The target was a peptidase S26 domain-containing protein from Sphingomonadaceae.

Target sequence: MSGLSTPRSEALLQPLGTQARAEKRRFRNRLVIAALASFWVGALGQTAAMPPLPLLVWNASASAPMGLYWVNRKRELLPGETVIARMPYAWREFAAARRYLPSNVPLVKRVAASNGQQVCGLGPLIFIDGVPTVERRLRDGQGRPMPWWEGCWRLRHGQYFLLMKDSPESFDGRYFGITGGADIIGPARRIWAR

Starting nanobody (VHH) sequence: QVQLVESGGGLVQPGGSLRLSCVDSRSISGPNTKNWYRQAPGKERELVAALFGRDLTDYADSVKGRFTISRDNAKNTVYLQMRDLKPEDTAVYYCNLNGPVDTEPSPWGQGTQVTVSS

Predicted structure:
Amino acid sequence: MSGLSTPRSEALLQPLGTQARAEKRRFRNRLVIAALASFWVGALGQTAAMPPLPLLVWNASASAPMGLYWVNRKRELLPGETVIARMPYAWREFAAARRYLPSNVPLVKRVAASNGQQVCGLGPLIFIDGVPTVERRLRDGQGRPMPWWEGCWRLRHGQYFLLMKDSPESFDGRYFGITGGADIIGPARRIWAR
Amino acid sequence: QVQLVESGGGLVQPGGSLRLSCVDSRSISGPNTKNWYRQAPGKERELVAALFGRDLTDYADSVKGRFTISRDNAKNTVYLQMRDLKPEDTAVYYCNLNGPVDTEPSPWGQGTQVTVSS
């Protein structure tokens, strides 16, 4: 019976000590969750509290979801982000002459590739890091020849490749090539659907 | 800094011909689109002709059949052959290049004046 006295005494102390450790763990976990939640709220709040002059952009183009976009301050962009950009300077008069986009209207596109990635145009296919990504057409919907580049280029810092992968009719990097950082206005998100 | 240099303009009678040249010290042989634009007084600059990859060409409706864009990579030159010139072709003609890696503005050259009058 004396061998069970340790369990009885330690059982009383064990519940108290185990409960205290469990309470410390639960308290620490709640602090961690609160810190993570506060971090996420702060990160979202800082993003939502954009400078007083963030641009609003209305997209009526079918190449991106139609609606009103909130444009945030320019920063380094990652693949998958929606961006507002100026058409590369050399292409603005061409696109306006083709009536793809007026020369002063910004693009709403997605970043498909960024610094360090390789983009290649080979025949009807565009490759990003060797992976077939989109097709391109020799002619637009009016039968006019499209701009056509072949070869491979590795993107440098500040360079982006813009595509709308789900829009076969998009006039984007598959035709006009790489977009420089000077033409990036900023990341954007749709805040109101048509 | 390196510029596009247009030449070959001048005064010509209606029905006449001119060949415009465009030289760029960078490279005409690259994967860029080669274009000719024109700007008449009081009008917007308009695309006249384009030469794409795979030697596909496009022309403004007003010049189709009369103008021909071409290149000579050995001479680093883009040409615009203009035939059957009309008074409405009077303008300053500009060339430019558009490529997949043109991340900086390509400035317009001074252009070359074409005047068609009797």

All structures here were modeled, so every effect on binding is a prediction and not a measurement.

The first variant put serine in place of the binder's Pro31, a CDR1 residue that rested against target Trp153. It came out about level with the starting design in the prediction and was not kept. The serine made no lasting contact, while binder Thr33 reached target Trp91 and binder Gly53 formed a backbone hydrogen bond with target Trp148. These gains may have offset the loss.

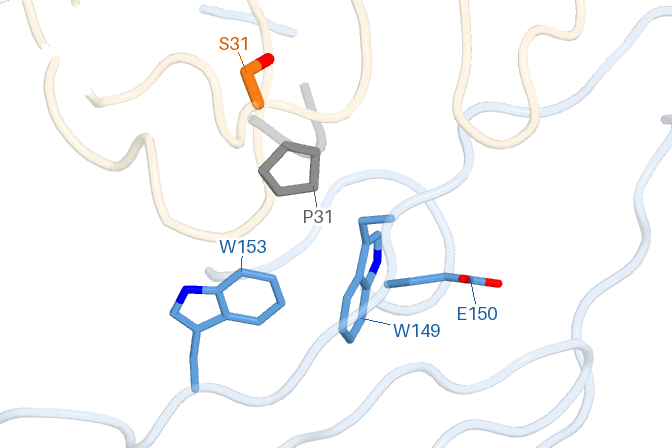
Serine in place of binder Pro31 near target Trp149, Glu150 and Trp153, with the old side chain gray, the new one orange and target residues blue. Here and below, any dashes link polar atoms that lie close in one sampled model; the discussion ignores those that don't recur across predictions.

Valine was tried in place of Asn96, a CDR3 residue that only grazed target Ala90. This variant came out behind in the prediction. Val96 had no stable partner, and binder Pro31 and Val101 both left target Trp153. Binder Pro31 and Arg54 met target Glu150, and binder Asp102 met target Pro88, but the rearrangement apparently did not make up for the lost packing.

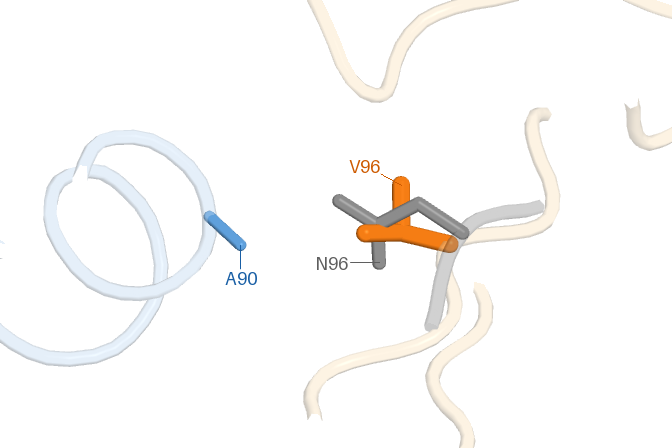
Valine in place of binder Asn96, beside target Ala90.

In CDR2, asparagine went in place of Asp58, which formed a salt bridge with target Arg98 and lay against target Pro145. The prediction put the variant far behind the starting design, with no reliable placement on the target. Asparagine is nearly the same size as aspartate but uncharged, which suggested that the charge pairing with Arg98 mattered.

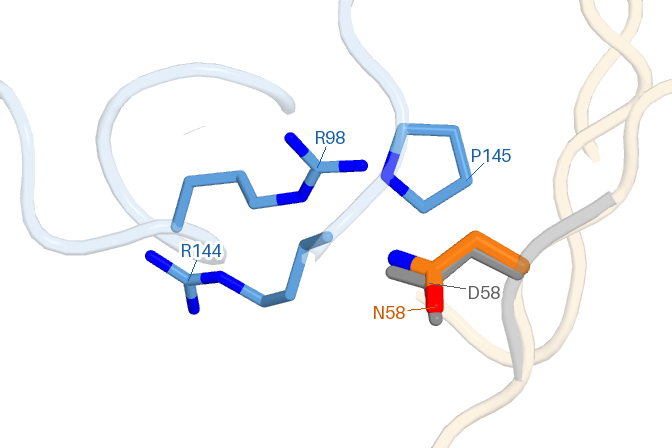
Asparagine in place of binder Asp58, overlaid on the earlier pose near target Arg98, Arg144 and Pro145.

Two binder mutations came together: tryptophan in place of Phe52 and threonine in place of Asn98. Phe52, in CDR2, sat between the target's helical Phe94 and its loop residues Pro145, Met146 and Pro147. Asn98, in CDR3, touched target Ala90 and Trp91 and hydrogen-bonded to the Ala90 backbone. The pair fell far behind in the prediction, and no trustworthy complex emerged. Tryptophan may have been too bulky for the site, although its effect could not be separated from the threonine's.

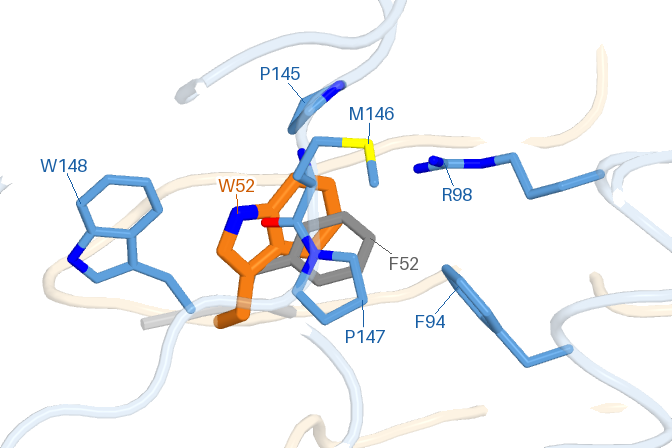
Tryptophan in place of binder Phe52, overlaid on the earlier pose among target Phe94, Arg98 and Pro145 to Trp148.

Another variant carried arginine in place of Gly99 and valine in place of Thr103, both in CDR3. The glycine had brushed target Trp91 and Phe176, and the threonine target Gln159. The predicted result was roughly a tie, so the starting design stayed. Arg99 found no steady partner, while Val103 settled against target Ile178 and Gly180. Binder Pro31 gained contact with target Glu150, as did binder Thr33 and Phe52 with target Trp91. However, the binder's framework residues Tyr37 and Leu47 lost their packing on the target helix, so one set of contacts seemed to have been traded for another.

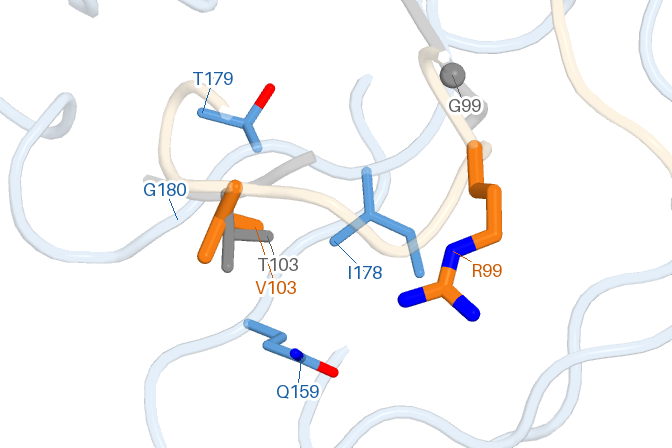
Valine in place of binder Thr103 and arginine in place of Gly99, with target Gln159, Ile178, Thr179 and Gly180.

Tyrosine was then put in place of binder Asp58, the salt-bridge partner of target Arg98. This variant came out far behind in the prediction, and its position on the target was uncertain. A small amide and a large aromatic ring had now both failed here, which pointed to the missing negative charge as the shared cause.

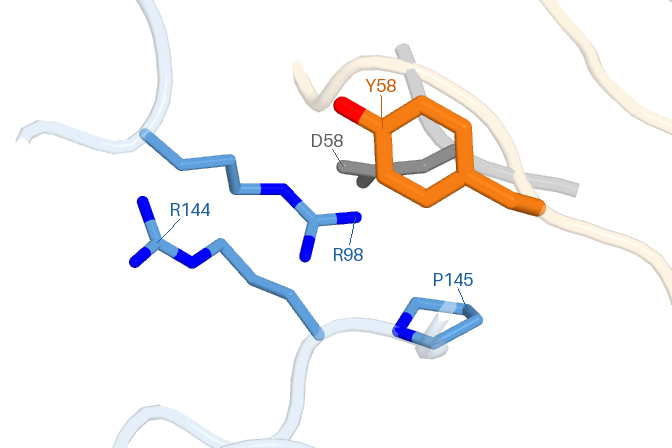
Tyrosine in place of binder Asp58, near target Arg98, Arg144 and Pro145.

The next mutation was histidine in place of Leu56, a CDR2 residue that leaned on target Pro145. In the prediction it landed far behind the starting design. There was no dependable complex to inspect, but a rigid, polar ring may have fitted poorly beside this target loop.

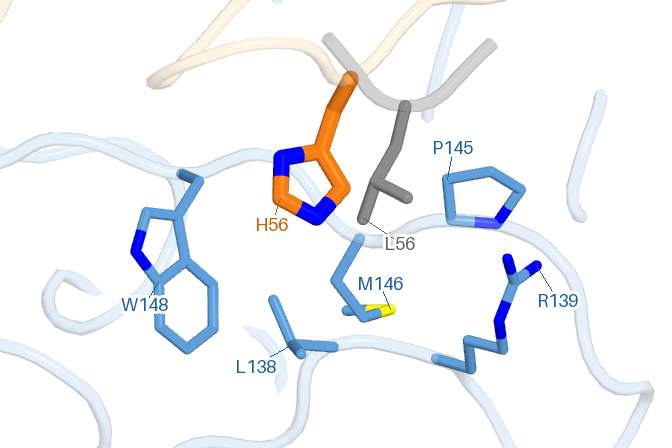
Histidine in place of binder Leu56, with target Leu138, Arg139, Pro145, Met146 and Trp148.

Methionine in place of binder Pro31 was combined with valine in place of binder Leu56, changing residues that touched target Trp153 and Pro145, respectively. The variant finished about even in the prediction and was set aside. Met31 held no steady contact, while Val56 lay along target Pro145, Met146 and Pro147. The binder shifted, bringing its Asn32 and Thr33 onto target Trp91 and costing its Tyr37 and Leu47 their packing on the helix. A compact side chain thus seemed tolerable at position 56, at least in this pairing.

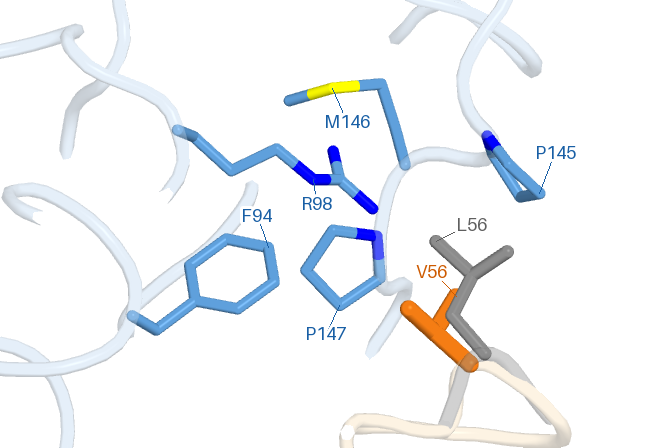
Valine in place of binder Leu56, with the old binder overlaid on the new pose near target Phe94, Arg98 and Pro145 to Pro147.

Tyrosine in place of binder Phe52 added one hydroxyl to the ring lodged between target Phe94 and the Pro145 to Pro147 loop. The prediction left this variant far behind, without a credible binding arrangement. The likely reason was that a snug, nonpolar site offered the hydroxyl neither room nor a hydrogen-bond partner.

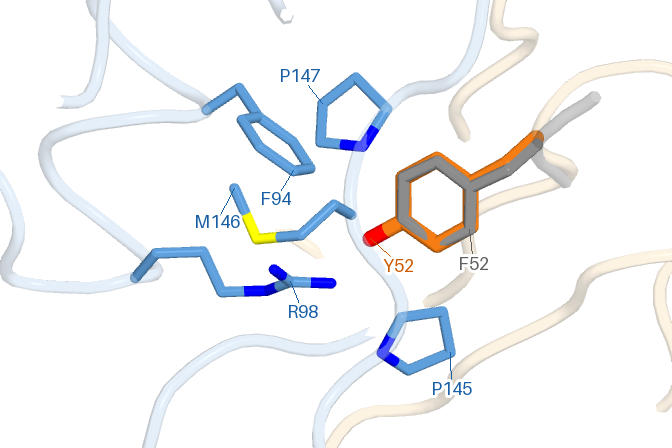
Tyrosine in place of binder Phe52, overlaid on the earlier pose with target Phe94, Arg98 and Pro145 to Pro147.

Valine in place of binder Phe52 put a smaller nonpolar side chain among the same target residues. It too came out far behind in the prediction and could not be placed reliably. Hydrophobicity alone appeared insufficient, probably because valine could not span the gap from helix to loop as the phenyl ring did.

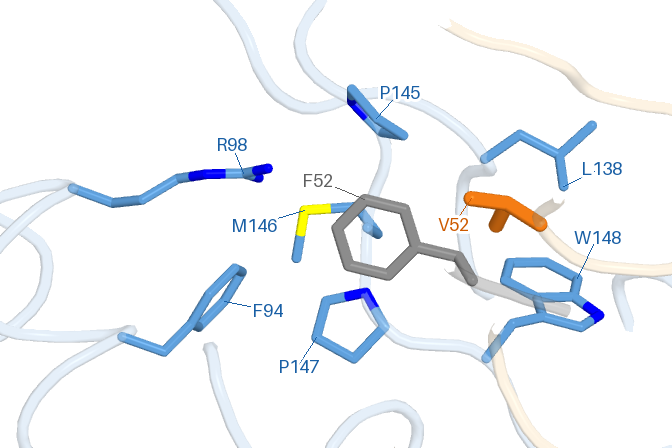
Valine in place of binder Phe52, among target Phe94, Arg98, Leu138 and Pro145 to Trp148.

The next variant had aspartate in place of binder Leu56 and proline in place of binder Asn98. The leucine had touched target Pro145, and the asparagine target Ala90 and Trp91, with a hydrogen bond to the Ala90 backbone. This pair came out ahead in the prediction and became the best design so far. Asp56 kept the Pro145 contact and added a salt bridge with target Arg139. Pro98 gave up the hydrogen bond but still lay against Ala90 and Trp91. Binder Thr33 also reached Trp91, while binder Pro31 left target Trp153. The new charge pair or a stiffer CDR3 could have helped, but neither mutation was tested alone.

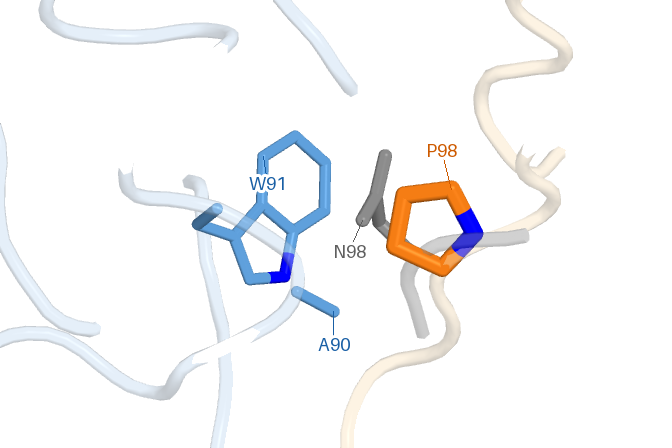
Proline in place of binder Asn98, beside target Ala90 and Trp91.

With Asp56 and Pro98 carried forward, valine was put in place of Asp102, a CDR3 residue in marginal contact with target Ala90. The variant dropped far behind the best design so far in the prediction, and no convincing complex formed. So faint a contact did not explain the loss; the aspartate may have supported the shape of its own loop.

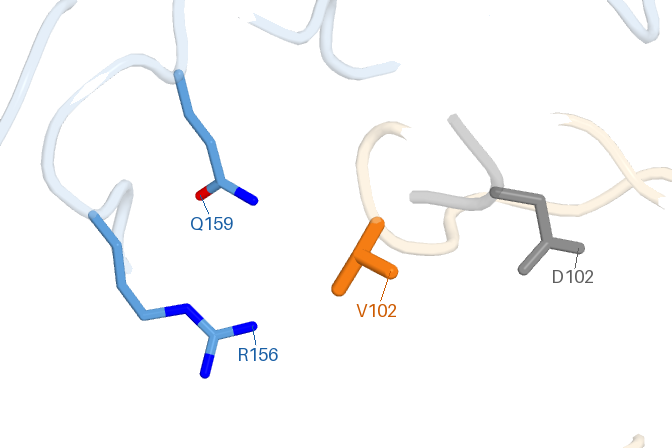
Valine in place of binder Asp102, overlaid on the earlier pose near target Arg156 and Gln159.

Further along CDR3, serine went in place of Pro105 and alanine in place of Pro107. In this design Pro105 only skimmed target Tyr89, and Pro107 had no consistent contact. The prediction placed the variant behind. Neither new residue engaged the target, and the salt bridge from binder Arg45 to target Glu93 disappeared, though binder Pro31 reached target Trp148. Removing two prolines may have loosened the loop.

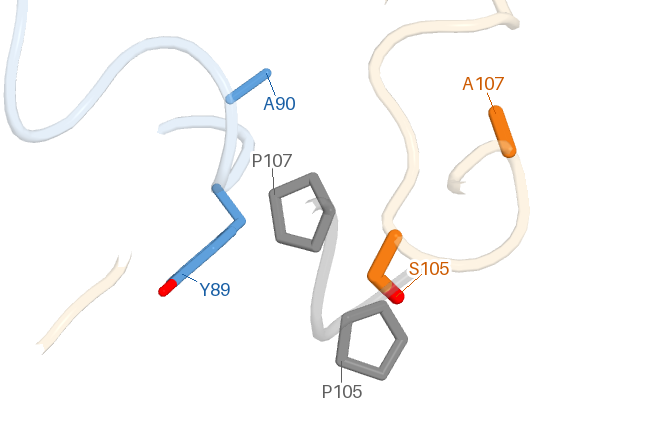
Serine in place of binder Pro105 and alanine in place of Pro107, with target Tyr89 and Ala90.

Isoleucine was tried in place of binder Asn96, which still lightly touched target Ala90. It came out neither clearly ahead nor behind in the prediction and was not adopted. Ile96 made no lasting contact. Valine had fared worse here, though in the starting design, and neither result suggested that a branched nonpolar side chain had useful target surface within reach.

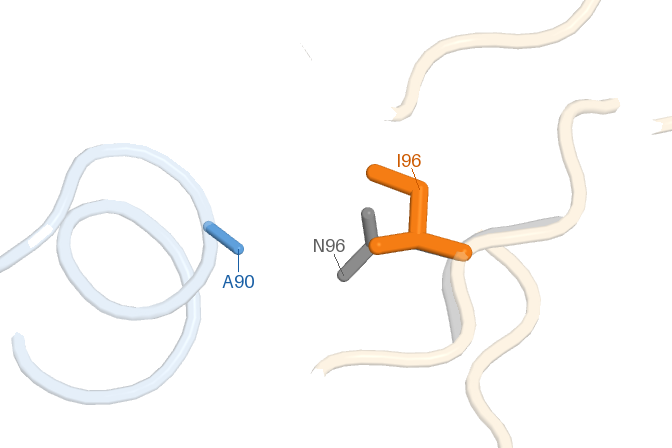
Isoleucine in place of binder Asn96, beside target Ala90.

Serine in place of Thr57 removed a methyl group from a CDR2 residue that grazed target Pro145. This variant fell behind in the prediction. The serine grazed Pro145 just as before, and the salt bridge between binder Arg45 and target Glu93 was lost. The local contacts offered no explanation, although the branched threonine may have steadied the backbone between binder Asp56 and Asp58.

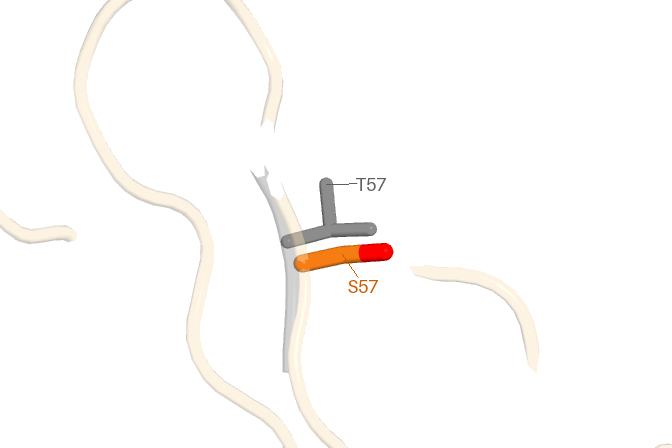
Serine in place of binder Thr57, with no target residue close enough to be drawn.

In CDR1, serine was put in place of Gly30, which had no regular contact with the target. The variant came out ahead in the prediction, and Ser30 joined Asp56 and Pro98 in the best design so far. The serine did not engage the target either, so its effect was presumably indirect, perhaps through a less flexible loop. Binder Pro107 gained contact with target Ala90. The bridge from binder Arg45 to target Glu93 was lost here too, which made it a doubtful explanation for the earlier setbacks.

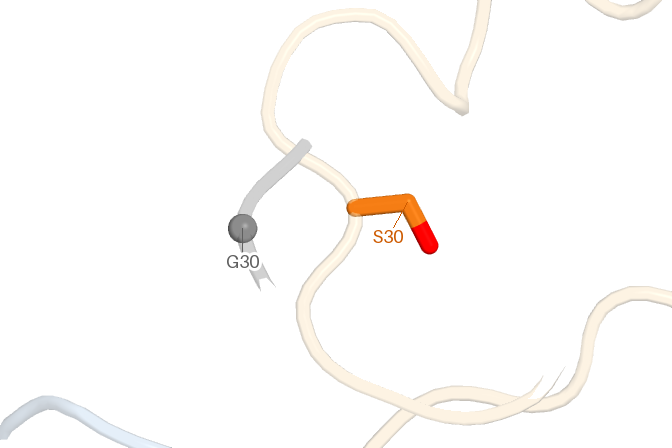
Serine in place of binder Gly30, with the old binder overlaid on the new pose and no target residue near enough to show.

On this background, serine was again tried in place of binder Pro31, which now only brushed target Trp148, Trp149 and Glu150. The prediction put it ahead, and the mutation was kept. Ser31 lay against Trp149 and hydrogen-bonded to the Glu150 backbone. Binder Asn32 and Pro107 lost contact with target Trp149 and Tyr89, respectively, and binder Asp56 lost its salt bridge with target Arg139. The same mutation had made little difference in the starting design, so the intervening changes had probably positioned CDR1 where serine could make a hydrogen bond that proline could not.

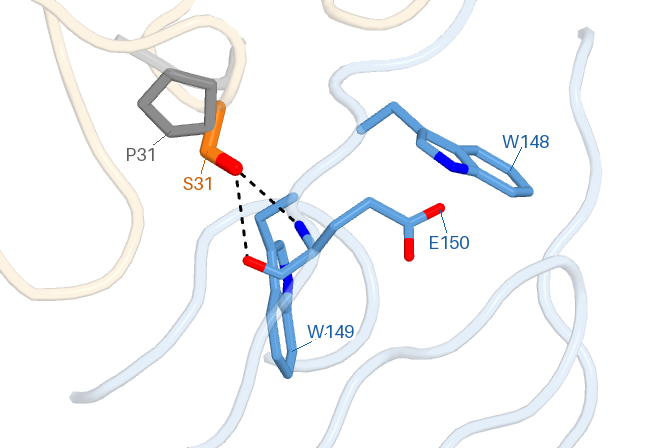
Serine in place of binder Pro31, with target Trp148, Trp149 and Glu150.

Tyrosine went in place of the neighboring binder Asn32, which by now had no stable target contact. The variant came out about level with the best design so far in the prediction and was not retained. Tyr32 found no partner either, so its larger ring apparently added nothing to the interface.

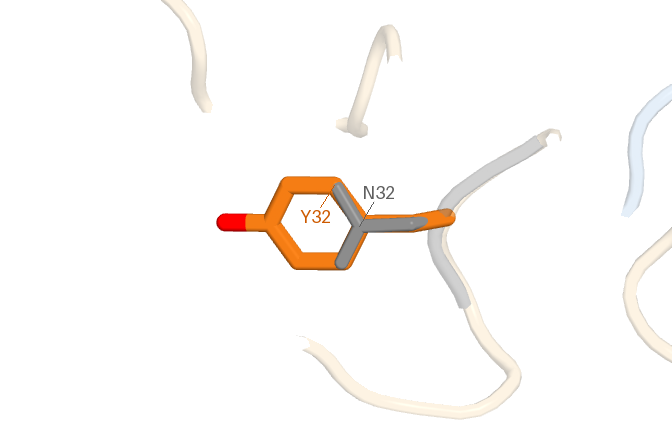
Tyrosine in place of binder Asn32, with no target residue close enough to be drawn.

The best design overall carried serine in place of Gly30, serine in place of Pro31, aspartate in place of Leu56 and proline in place of Asn98. It came out far ahead of the starting design in the prediction, and its interface was modeled with confidence.

Final sequence: QVQLVESGGGLVQPGGSLRLSCVDSRSISSSNTKNWYRQAPGKERELVAALFGRDDTDYADSVKGRFTISRDNAKNTVYLQMRDLKPEDTAVYYCNLPGPVDTEPSPWGQGTQVTVSS

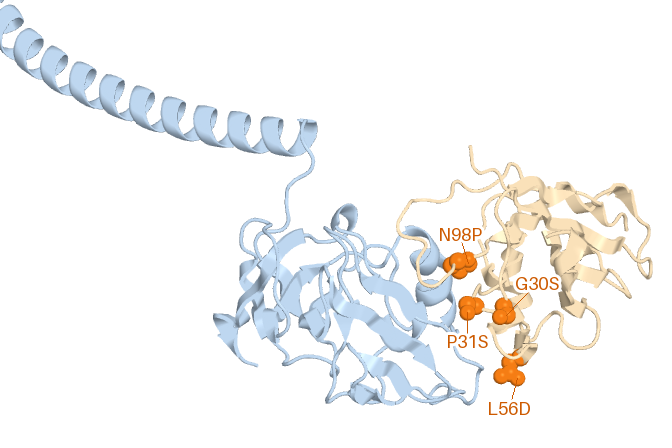
The whole final complex, with the target pale blue, the binder pale orange and the side chains that differ from the start as orange spheres.

Against this target, the predictions most clearly favored two CDR2 residues: phenylalanine at binder position 52, between target Phe94 and the Pro145 to Pro147 loop, and negatively charged aspartate at 58, facing target Arg98. They also favored aspartate at 56 beside target Pro145 together with proline at 98 against target Ala90 and Trp91, although the Asp56 salt bridge did not persist. In CDR1 they preferred small polar serines at 30 and 31, the latter reaching the target's Glu150 backbone once the other mutations were present.

The rest of the modeled interface relied on residues not varied individually. The binder's framework Tyr37, Leu47 and Trp108 covered the target helix at Glu93, Phe94 and Ala97. In CDR3, nonpolar Pro100 and Val101 met target Trp153, with Pro100 also touching target Trp149 and forming a backbone hydrogen bond with target Ile178. Binder Thr33 and Gly99 engaged target Trp91, binder Arg54 lay on target Leu138 and Trp148, and binder Pro105 rested on target Tyr89.

The predictions argued against a smaller or more polar side chain at binder position 52, and possibly a larger one, as well as an uncharged residue at 58 or histidine at 56. They also disfavored valine at 96 or 102, serine at 57 and the joint removal of Pro105 and Pro107, so a binder residue with little target contact was not necessarily free to change.